A tyrosine on one strand of the target presents a broad aromatic ring at a site otherwise built largely from loops, rich in glycine and aliphatic side chains. The target is a DUF4136 domain-containing protein from Actinomycetes, and its partner is a 94-residue minibinder. All structures and effects on binding here are computed judgments of a predicted interface, not measurements.

Target sequence: MAEYSSPFVAGPGGIMTDDVGVITGELELRTVLAEDGSVRAEVRYEGADEWYALTGGACALKDPEDLSAVHELLVGVLNRPEG

Starting binder: GPLSIREELERIAEVMREDPERFKELFEEFYERYFSEYGEVEVIASSEGVRVRFRFRDRGRPGVLPVFIPIKYFNPEYDAQALYYALKRIKRSQ

Co-folded model of the target and the binder:
Amino acid sequence: MAEYSSPFVAGPGGIMTDDVGVITGELELRTVLAEDGSVRAEVRYEGADEWYALTGGACALKDPEDLSAVHELLVGVLNRPEG
Amino acid sequence: GPLSIREELERIAEVMREDPERFKELFEEFYERYFSEYGEVEVIASSEGVRVRFRFRDRGRPGVLPVFIPIKYFNPEYDAQALYYALKRIKRSQ
């Protein structure tokens, strides 16, 4: 199983999670690739133990090497430290 | 002068760290005063924090917007901001 993780700051409207709804603030994104090629994106409060499923944050990859591109695109979209 | 909506939300959010039940009371009073015409709100306080569920009309259809405010990773400015933007979404969806 492959995985990437990066910190980010959510925008002022926050981000939607399946588990608890909208969260915001200083967060961390991880993208996890399962053996079947499925990707899940999860977020947590920076330093927390608990991860929440990012709403809409799933896809399938044919090539595992593409996980880093998915991660960098997603964190780039989510990271809004200036608003 | 009187507090803005945003400033009042920050004051209410500051209470959550020590007293989520008091946050629930204050936020429900705040919502009734300024936003009750847009729909109902349910606030559930627990040891993990506060879950706020807004039930509203989204351009004629029922909608629900859940927001979570953690007690452990408390930041009242971010928390008030999340609530403020949720309220703006609800108002705009009418």

That tyrosine is the target's Tyr45, and the binder's Pro70 and Tyr73 rest against it. The binder's third strand runs alongside target residues Val20 to Ile23, while its third helix covers the target's Pro12, Gly13 and Thr24 to Glu26. Each variant adds substitutions to the baseline, the best design so far, and is compared with it.

If I had to sum up the prediction for Leu65Ala/Phe68Met, it would be "much worse". The binder's Leu65 only grazes the target's Met16 and Val22, but Phe68 lies against target Val20 and Ile23 and shares a backbone hydrogen bond with Val22. The variant has no reliable placement. Trading a rigid ring for flexible methionine may loosen this patch, though the two substitutions cannot be separated.

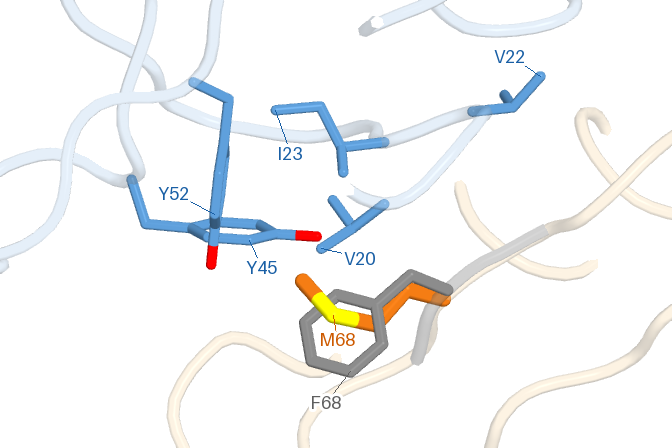
Phe68Met near target Val20, Val22 and Ile23, with the old side chain gray, the new one orange and target residues blue. Each close-up shows one of several predicted models, with close polar atoms joined by dashes; the discussion ignores those that don't recur across predictions.

If Leu65Ile/Tyr73Ile is applied to the binder, predicted binding falls sharply. From its loop, the binder's Tyr73 covers target Tyr45 and Ala48. Isoleucine is hydrophobic but lacks that flat face, and no dependable pose emerges. The subtler change at position 65 could also contribute.

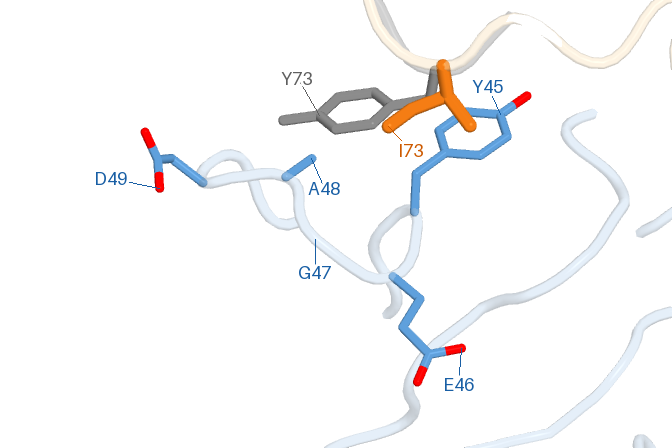
Tyr73Ile beside target Tyr45 and Ala48.

Modelled binding by the Tyr73Asp variant trails far behind the baseline. This substitution alone leaves the binder's position uncertain. A short, charged carboxylate is presumably a poor replacement for a ring against target Tyr45 and Ala48, especially with the acidic Glu46 nearby.

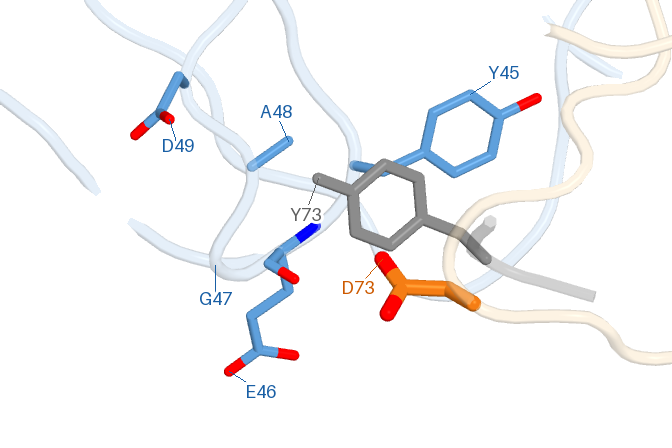
Tyr73Asp, overlaid on the baseline pose, near target Tyr45, Glu46 and Ala48.

The Tyr78His/Gln81Phe pair severely compromises predicted affinity. On the binder's third helix, Tyr78 meets target Gly25 and Glu26, and Gln81 meets target Pro12. One side chain shrinks while the other grows, and the complex can no longer be modelled with confidence.

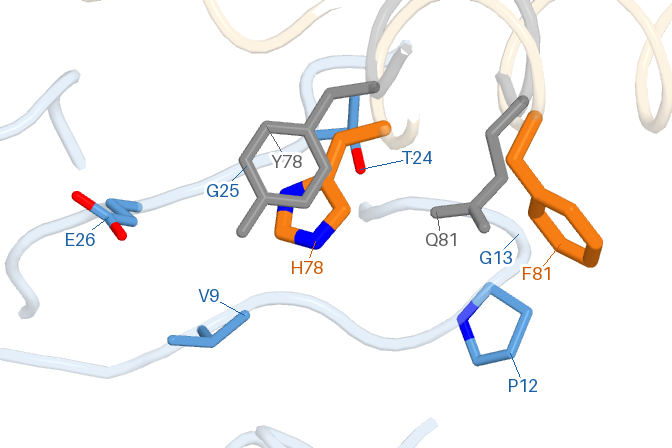
Tyr78His/Gln81Phe near target Pro12, Gly25 and Glu26.

In a word, the forecast for Tyr78His alone is "worse". Histidine, smaller and more polar, probably covers target Gly25 and Glu26 less well, and the pose is again uncertain. The decline is milder than for the pair, suggesting that phenylalanine at binder position 81 adds a cost of its own.

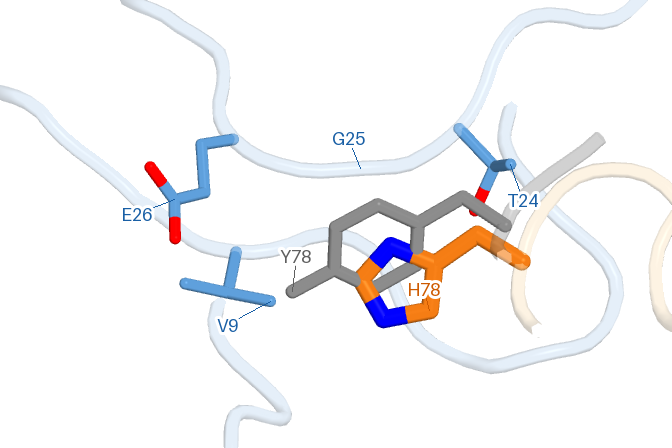
Tyr78His near target Val9, Gly25 and Glu26.

With Met16Ile/Asp19Ser in the binder, binding is expected to go up. These positions, in the binder's first helix and the following loop, make no steady target contact before or after, so contacts do not explain the gain. This variant becomes the baseline.

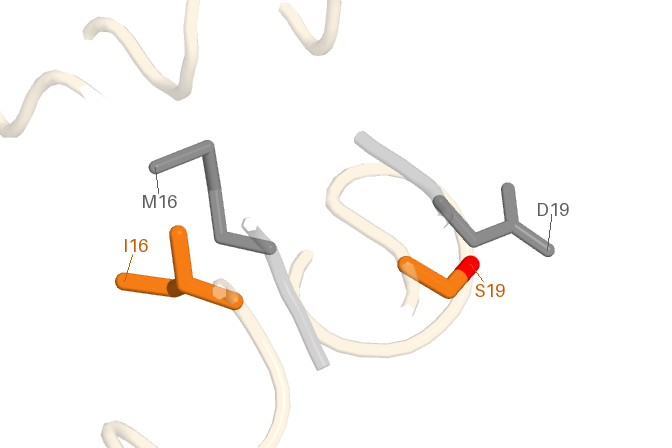
Met16Ile/Asp19Ser, with no target residue close enough to draw.

The Pro70Ile/Tyr78His/Tyr85Ser variant falls far short of the baseline in predicted binding. It alters three contacts at once: binder Pro70 with target Tyr45, Tyr78 with target Val9 and Gly25, and Tyr85 with target Pro12 and Gly13. No credible pose remains. Serine offers little of a tyrosine's surface, but the histidine is already unfavorable by itself, so the blame cannot be divided.

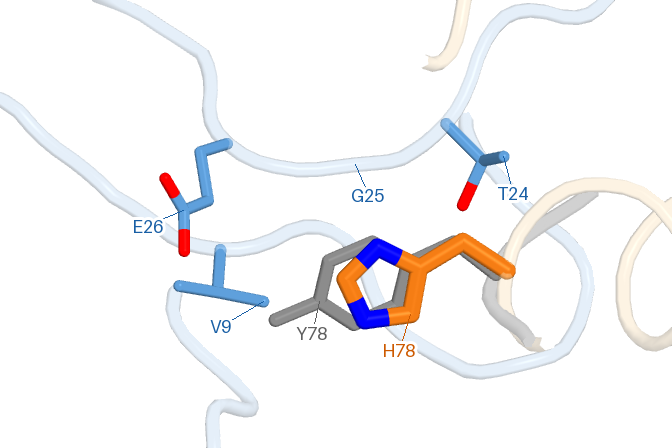
Tyr78His, overlaid on the baseline pose, near target Val9, Gly25 and Glu26.

The Gln81Asn substitution boosts computed affinity. Asparagine keeps the amide on a side chain one carbon shorter, and it touches target Pro12 just as glutamine does. A more compact residue may let the helix sit more comfortably against this loop, although the contact itself does not show why. Asn81 joins the baseline.

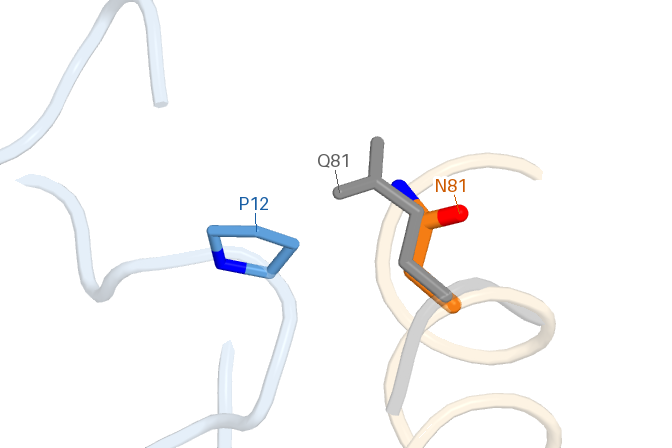
Gln81Asn beside target Pro12.

My summary of the prediction for Tyr78Val/Ala82Asn is "far worse". In the current baseline, the binder's Tyr78 lies over target Val9, Gly25 and Glu26 and hydrogen bonds to Glu26. Binder Ala82 nestles against target Thr24 and makes a backbone hydrogen bond with Pro12. The variant cannot be placed reliably: valine has no side-chain hydrogen-bonding group, and asparagine may crowd a close approach.

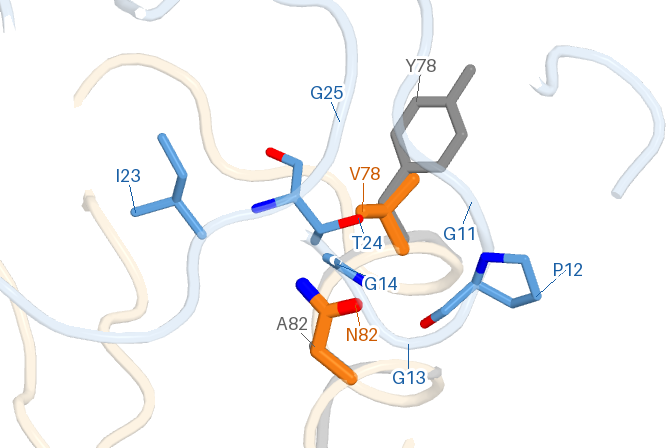
Tyr78Val/Ala82Asn, overlaid on the baseline pose, near target Pro12, Thr24 and Gly25.

Applying Leu65Phe/Ala82Val sends predicted binding down. The binder's Phe65 engages target Met16 and Val22 more fully than leucine does, and Val82 keeps alanine's contacts. Binder Arg51 and Pro66 gain contacts with target Val20 and Met16 respectively, while Val67 loses target Val22. These contacts do not account for the decline, a reminder that touching more of the target need not help.

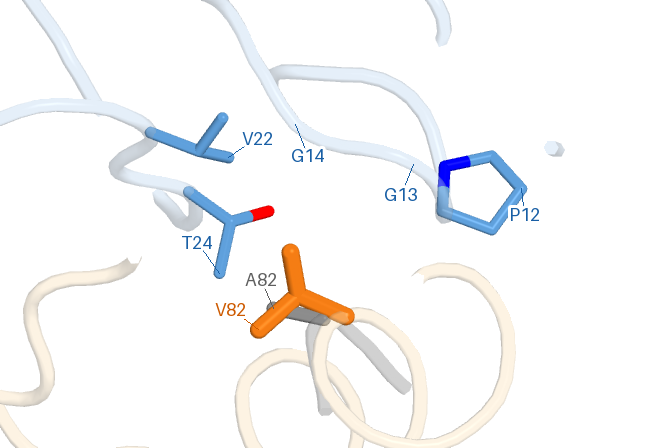
Ala82Val near target Pro12, Gly13 and Thr24.

Computed binding by the Val67Leu/Phe68Ile variant lags well behind the baseline. The binder's Leu67 still touches target Val22. Ile68 keeps target Val20 but loses Ile23 and the backbone hydrogen bond with Val22, forming a backbone hydrogen bond to target Tyr45 instead. The likely cost is disrupted pairing along the strand, though either substitution could cause it.

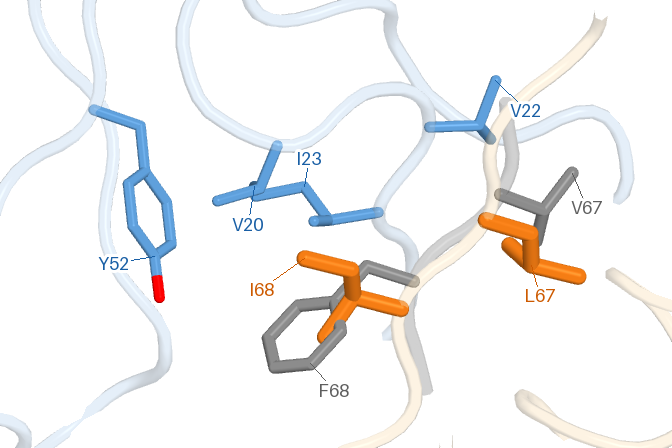
Val67Leu/Phe68Ile near target Val20, Val22 and Ile23.

The Pro70Leu/Tyr73Leu pair greatly weakens predicted affinity. Both binder rings that rest on target Tyr45 give way to leucines, and the pose becomes unreliable. As with isoleucine at position 73, hydrophobicity alone seems insufficient, though losing the proline's backbone constraint may matter too.

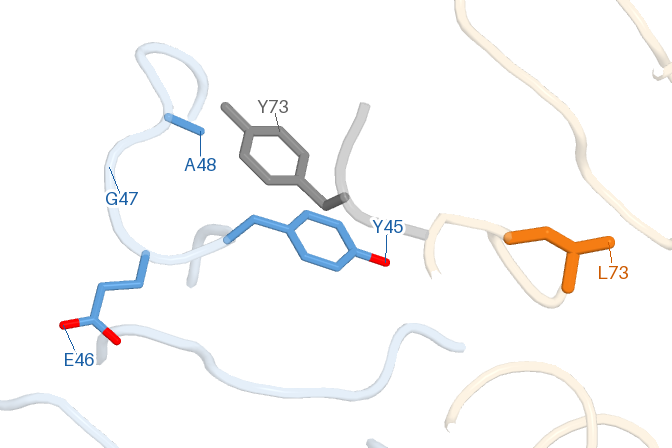
Tyr73Leu, overlaid on the baseline pose, near target Tyr45 and Ala48.

For Tyr78Met/Asn81Val/Tyr85Arg, the computed verdict is "much worse". The binder's helix gives up both the ring that hydrogen bonds to target Glu26 and the ring covering target Pro12 and Gly13, along with the amide beside Pro12. No trustworthy pose results, perhaps because flexible methionine and arginine cannot reproduce those flat surfaces.

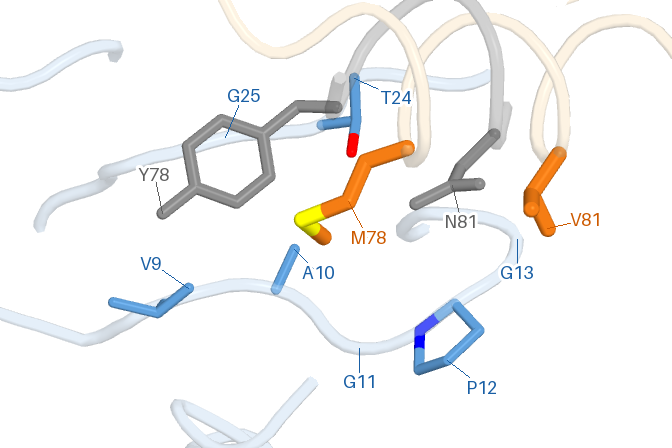
Tyr78Met/Asn81Val near target Val9, Pro12 and Gly25.

If the binder receives Pro66Arg/Tyr85Leu, modelled binding drops steeply. Arg66 keeps the backbone hydrogen bond with target Val22 and adds a hydrogen bond to the backbone of target Asp18, but gives up proline's contact with Gly21. Leu85 merely brushes target Pro12 and Gly13. The binder shifts, losing the packing of Tyr78 against target Glu26 and of Ala82 against target Thr24. One new hydrogen bond apparently cannot repay these losses.

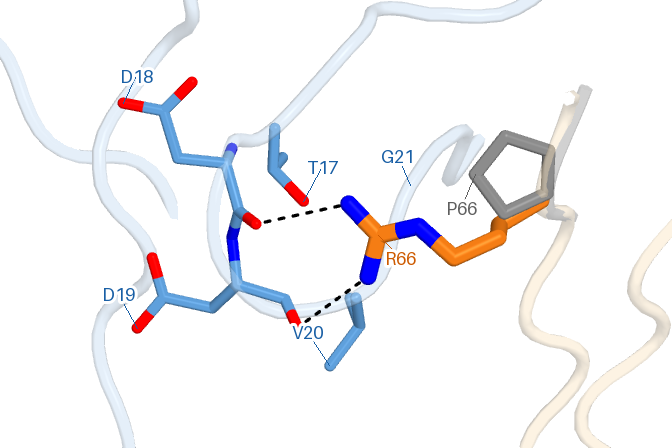
Pro66Arg near target Asp18, Val20 and Gly21.

Predicted binding by the Ile12Leu/Gly49Ala/Arg61Glu variant surpasses that of the baseline. None of these binder positions, on the first helix and the second and third strands, steadily touches the target in either form, and binder Val67 even loses its contact with target Val22. An effect on the binder's own fold is possible, but the contacts give no explanation. All three substitutions are carried forward.

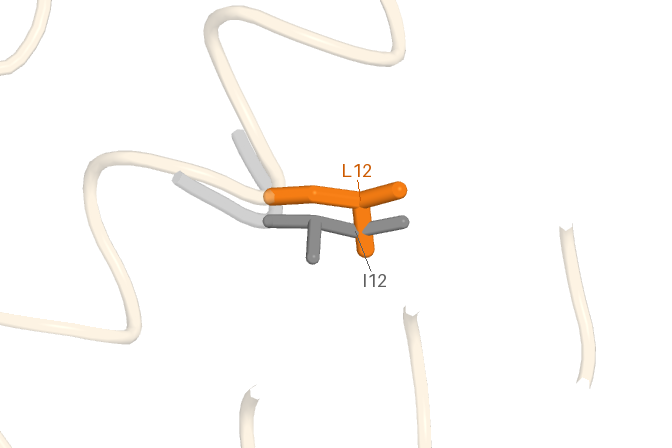
Ile12Leu, with no target residue within drawing range.

The Pro2Gly/Ser46Thr/Gly63Ala combination leaves predicted affinity about the same. These binder positions, in the opening loop and the first and third strands, have no lasting target contact before or after, which fits the flat result. The baseline stays as it is.

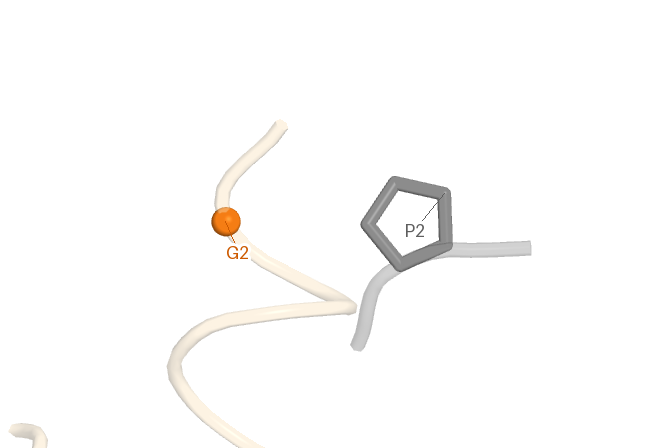
Pro2Gly, with the old binder overlaid on the new pose and no target residue nearby.

Put briefly, Val67Arg/Ala82Val is predicted to be much worse. The binder's Val67 only skims target Val22, whereas Arg67 reaches target Tyr52. The pose moves: Val82 now meets target Val20 instead of Pro12 and Thr24, and binder Tyr78 trades target Glu26, hydrogen bond included, for Thr24. Since Val82 keeps its usual contacts when paired with Phe65, the long, charged arginine is the likelier cause of the shift.

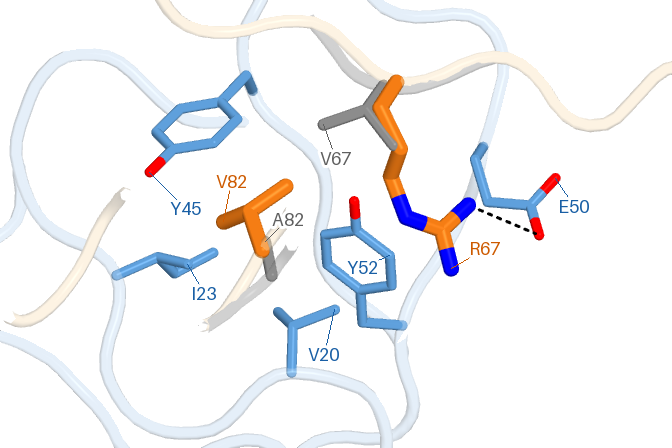
Val67Arg/Ala82Val, with the old binder overlaid on the new pose, near target Val20, Ile23 and Tyr52.

With Arg6Leu/Lys88Gln/Arg89Tyr applied, binding is expected to stay roughly flat. Three positive charges leave the binder's first and third helices, but neither the old nor the new side chains hold a target contact. These charges appear to matter little at the interface, and the substitutions are not kept.

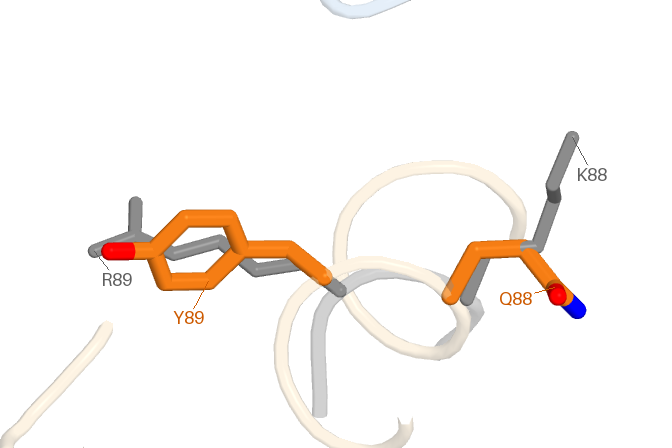
Lys88Gln/Arg89Tyr, with no target residue close enough to show.

In modelled binding, the Pro66Lys/Val67Ser/Tyr73Trp variant ranks far below the baseline. Binder Pro66 normally fits against target Gly21 and shares a backbone hydrogen bond with Val22, which Val67 lightly touches. Lysine and serine make that stretch more polar and probably more flexible, while tryptophan enlarges the ring facing target Tyr45 and Ala48. The placement is uncertain, and no single substitution can be held responsible.

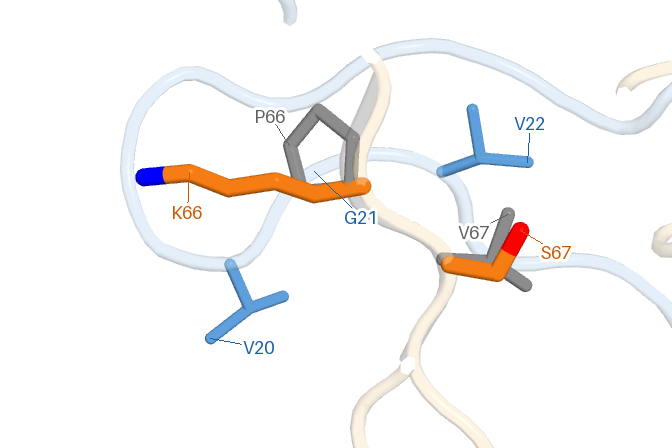
Pro66Lys/Val67Ser, overlaid on the baseline pose, near target Val20, Gly21 and Val22.

The best design overall carries Ile12Leu/Met16Ile/Asp19Ser/Gly49Ala/Arg61Glu/Gln81Asn. Its interface is modelled with confidence, and its predicted binding is far better than that of the starting binder.

Final binder: GPLSIREELERLAEVIRESPERFKELFEEFYERYFSEYGEVEVIASSEAVRVRFRFRDRGEPGVLPVFIPIKYFNPEYDANALYYALKRIKRSQ

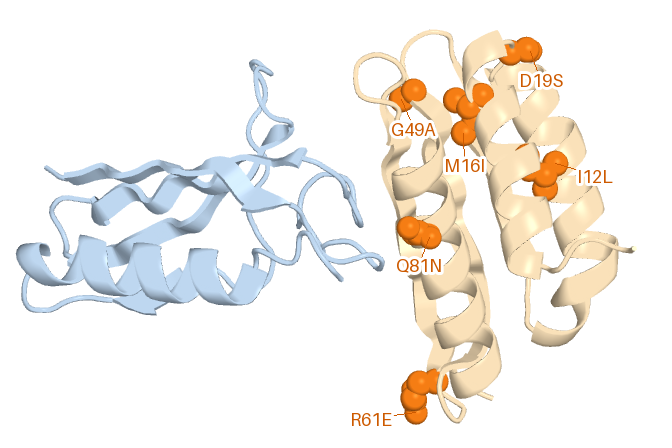
The final complex, with the target pale blue, the binder pale orange and the side chains that differ from the start as orange spheres.

Against this target, the predictions favor a binder that pairs its backbone with Val22 and lays rings over the surrounding surface. On the strand, that means binder Pro66 against target Gly21, and Phe68 against target Val20, Ile23 and Tyr45. Binder Pro70 also meets target Tyr45, and Tyr73 spans both Tyr45 and Ala48. On the helix, the favored residues are Tyr78 across target Val9, Gly25 and Glu26, with a hydrogen bond to Glu26, a compact Asn81 at target Pro12, a small Ala82 by Pro12 and Thr24, and Tyr85 over Pro12 and Gly13.

Single substitutions support the choices at binder positions 73, 78 and 81, while the rest depend on combined changes. The predictions disfavor replacing the interface rings with aliphatic, small polar or charged side chains, enlarging position 82, and putting long basic residues at 66 or 67. They favor keeping this core intact and seeking gains through a modest trim at its edge or through positions away from the target.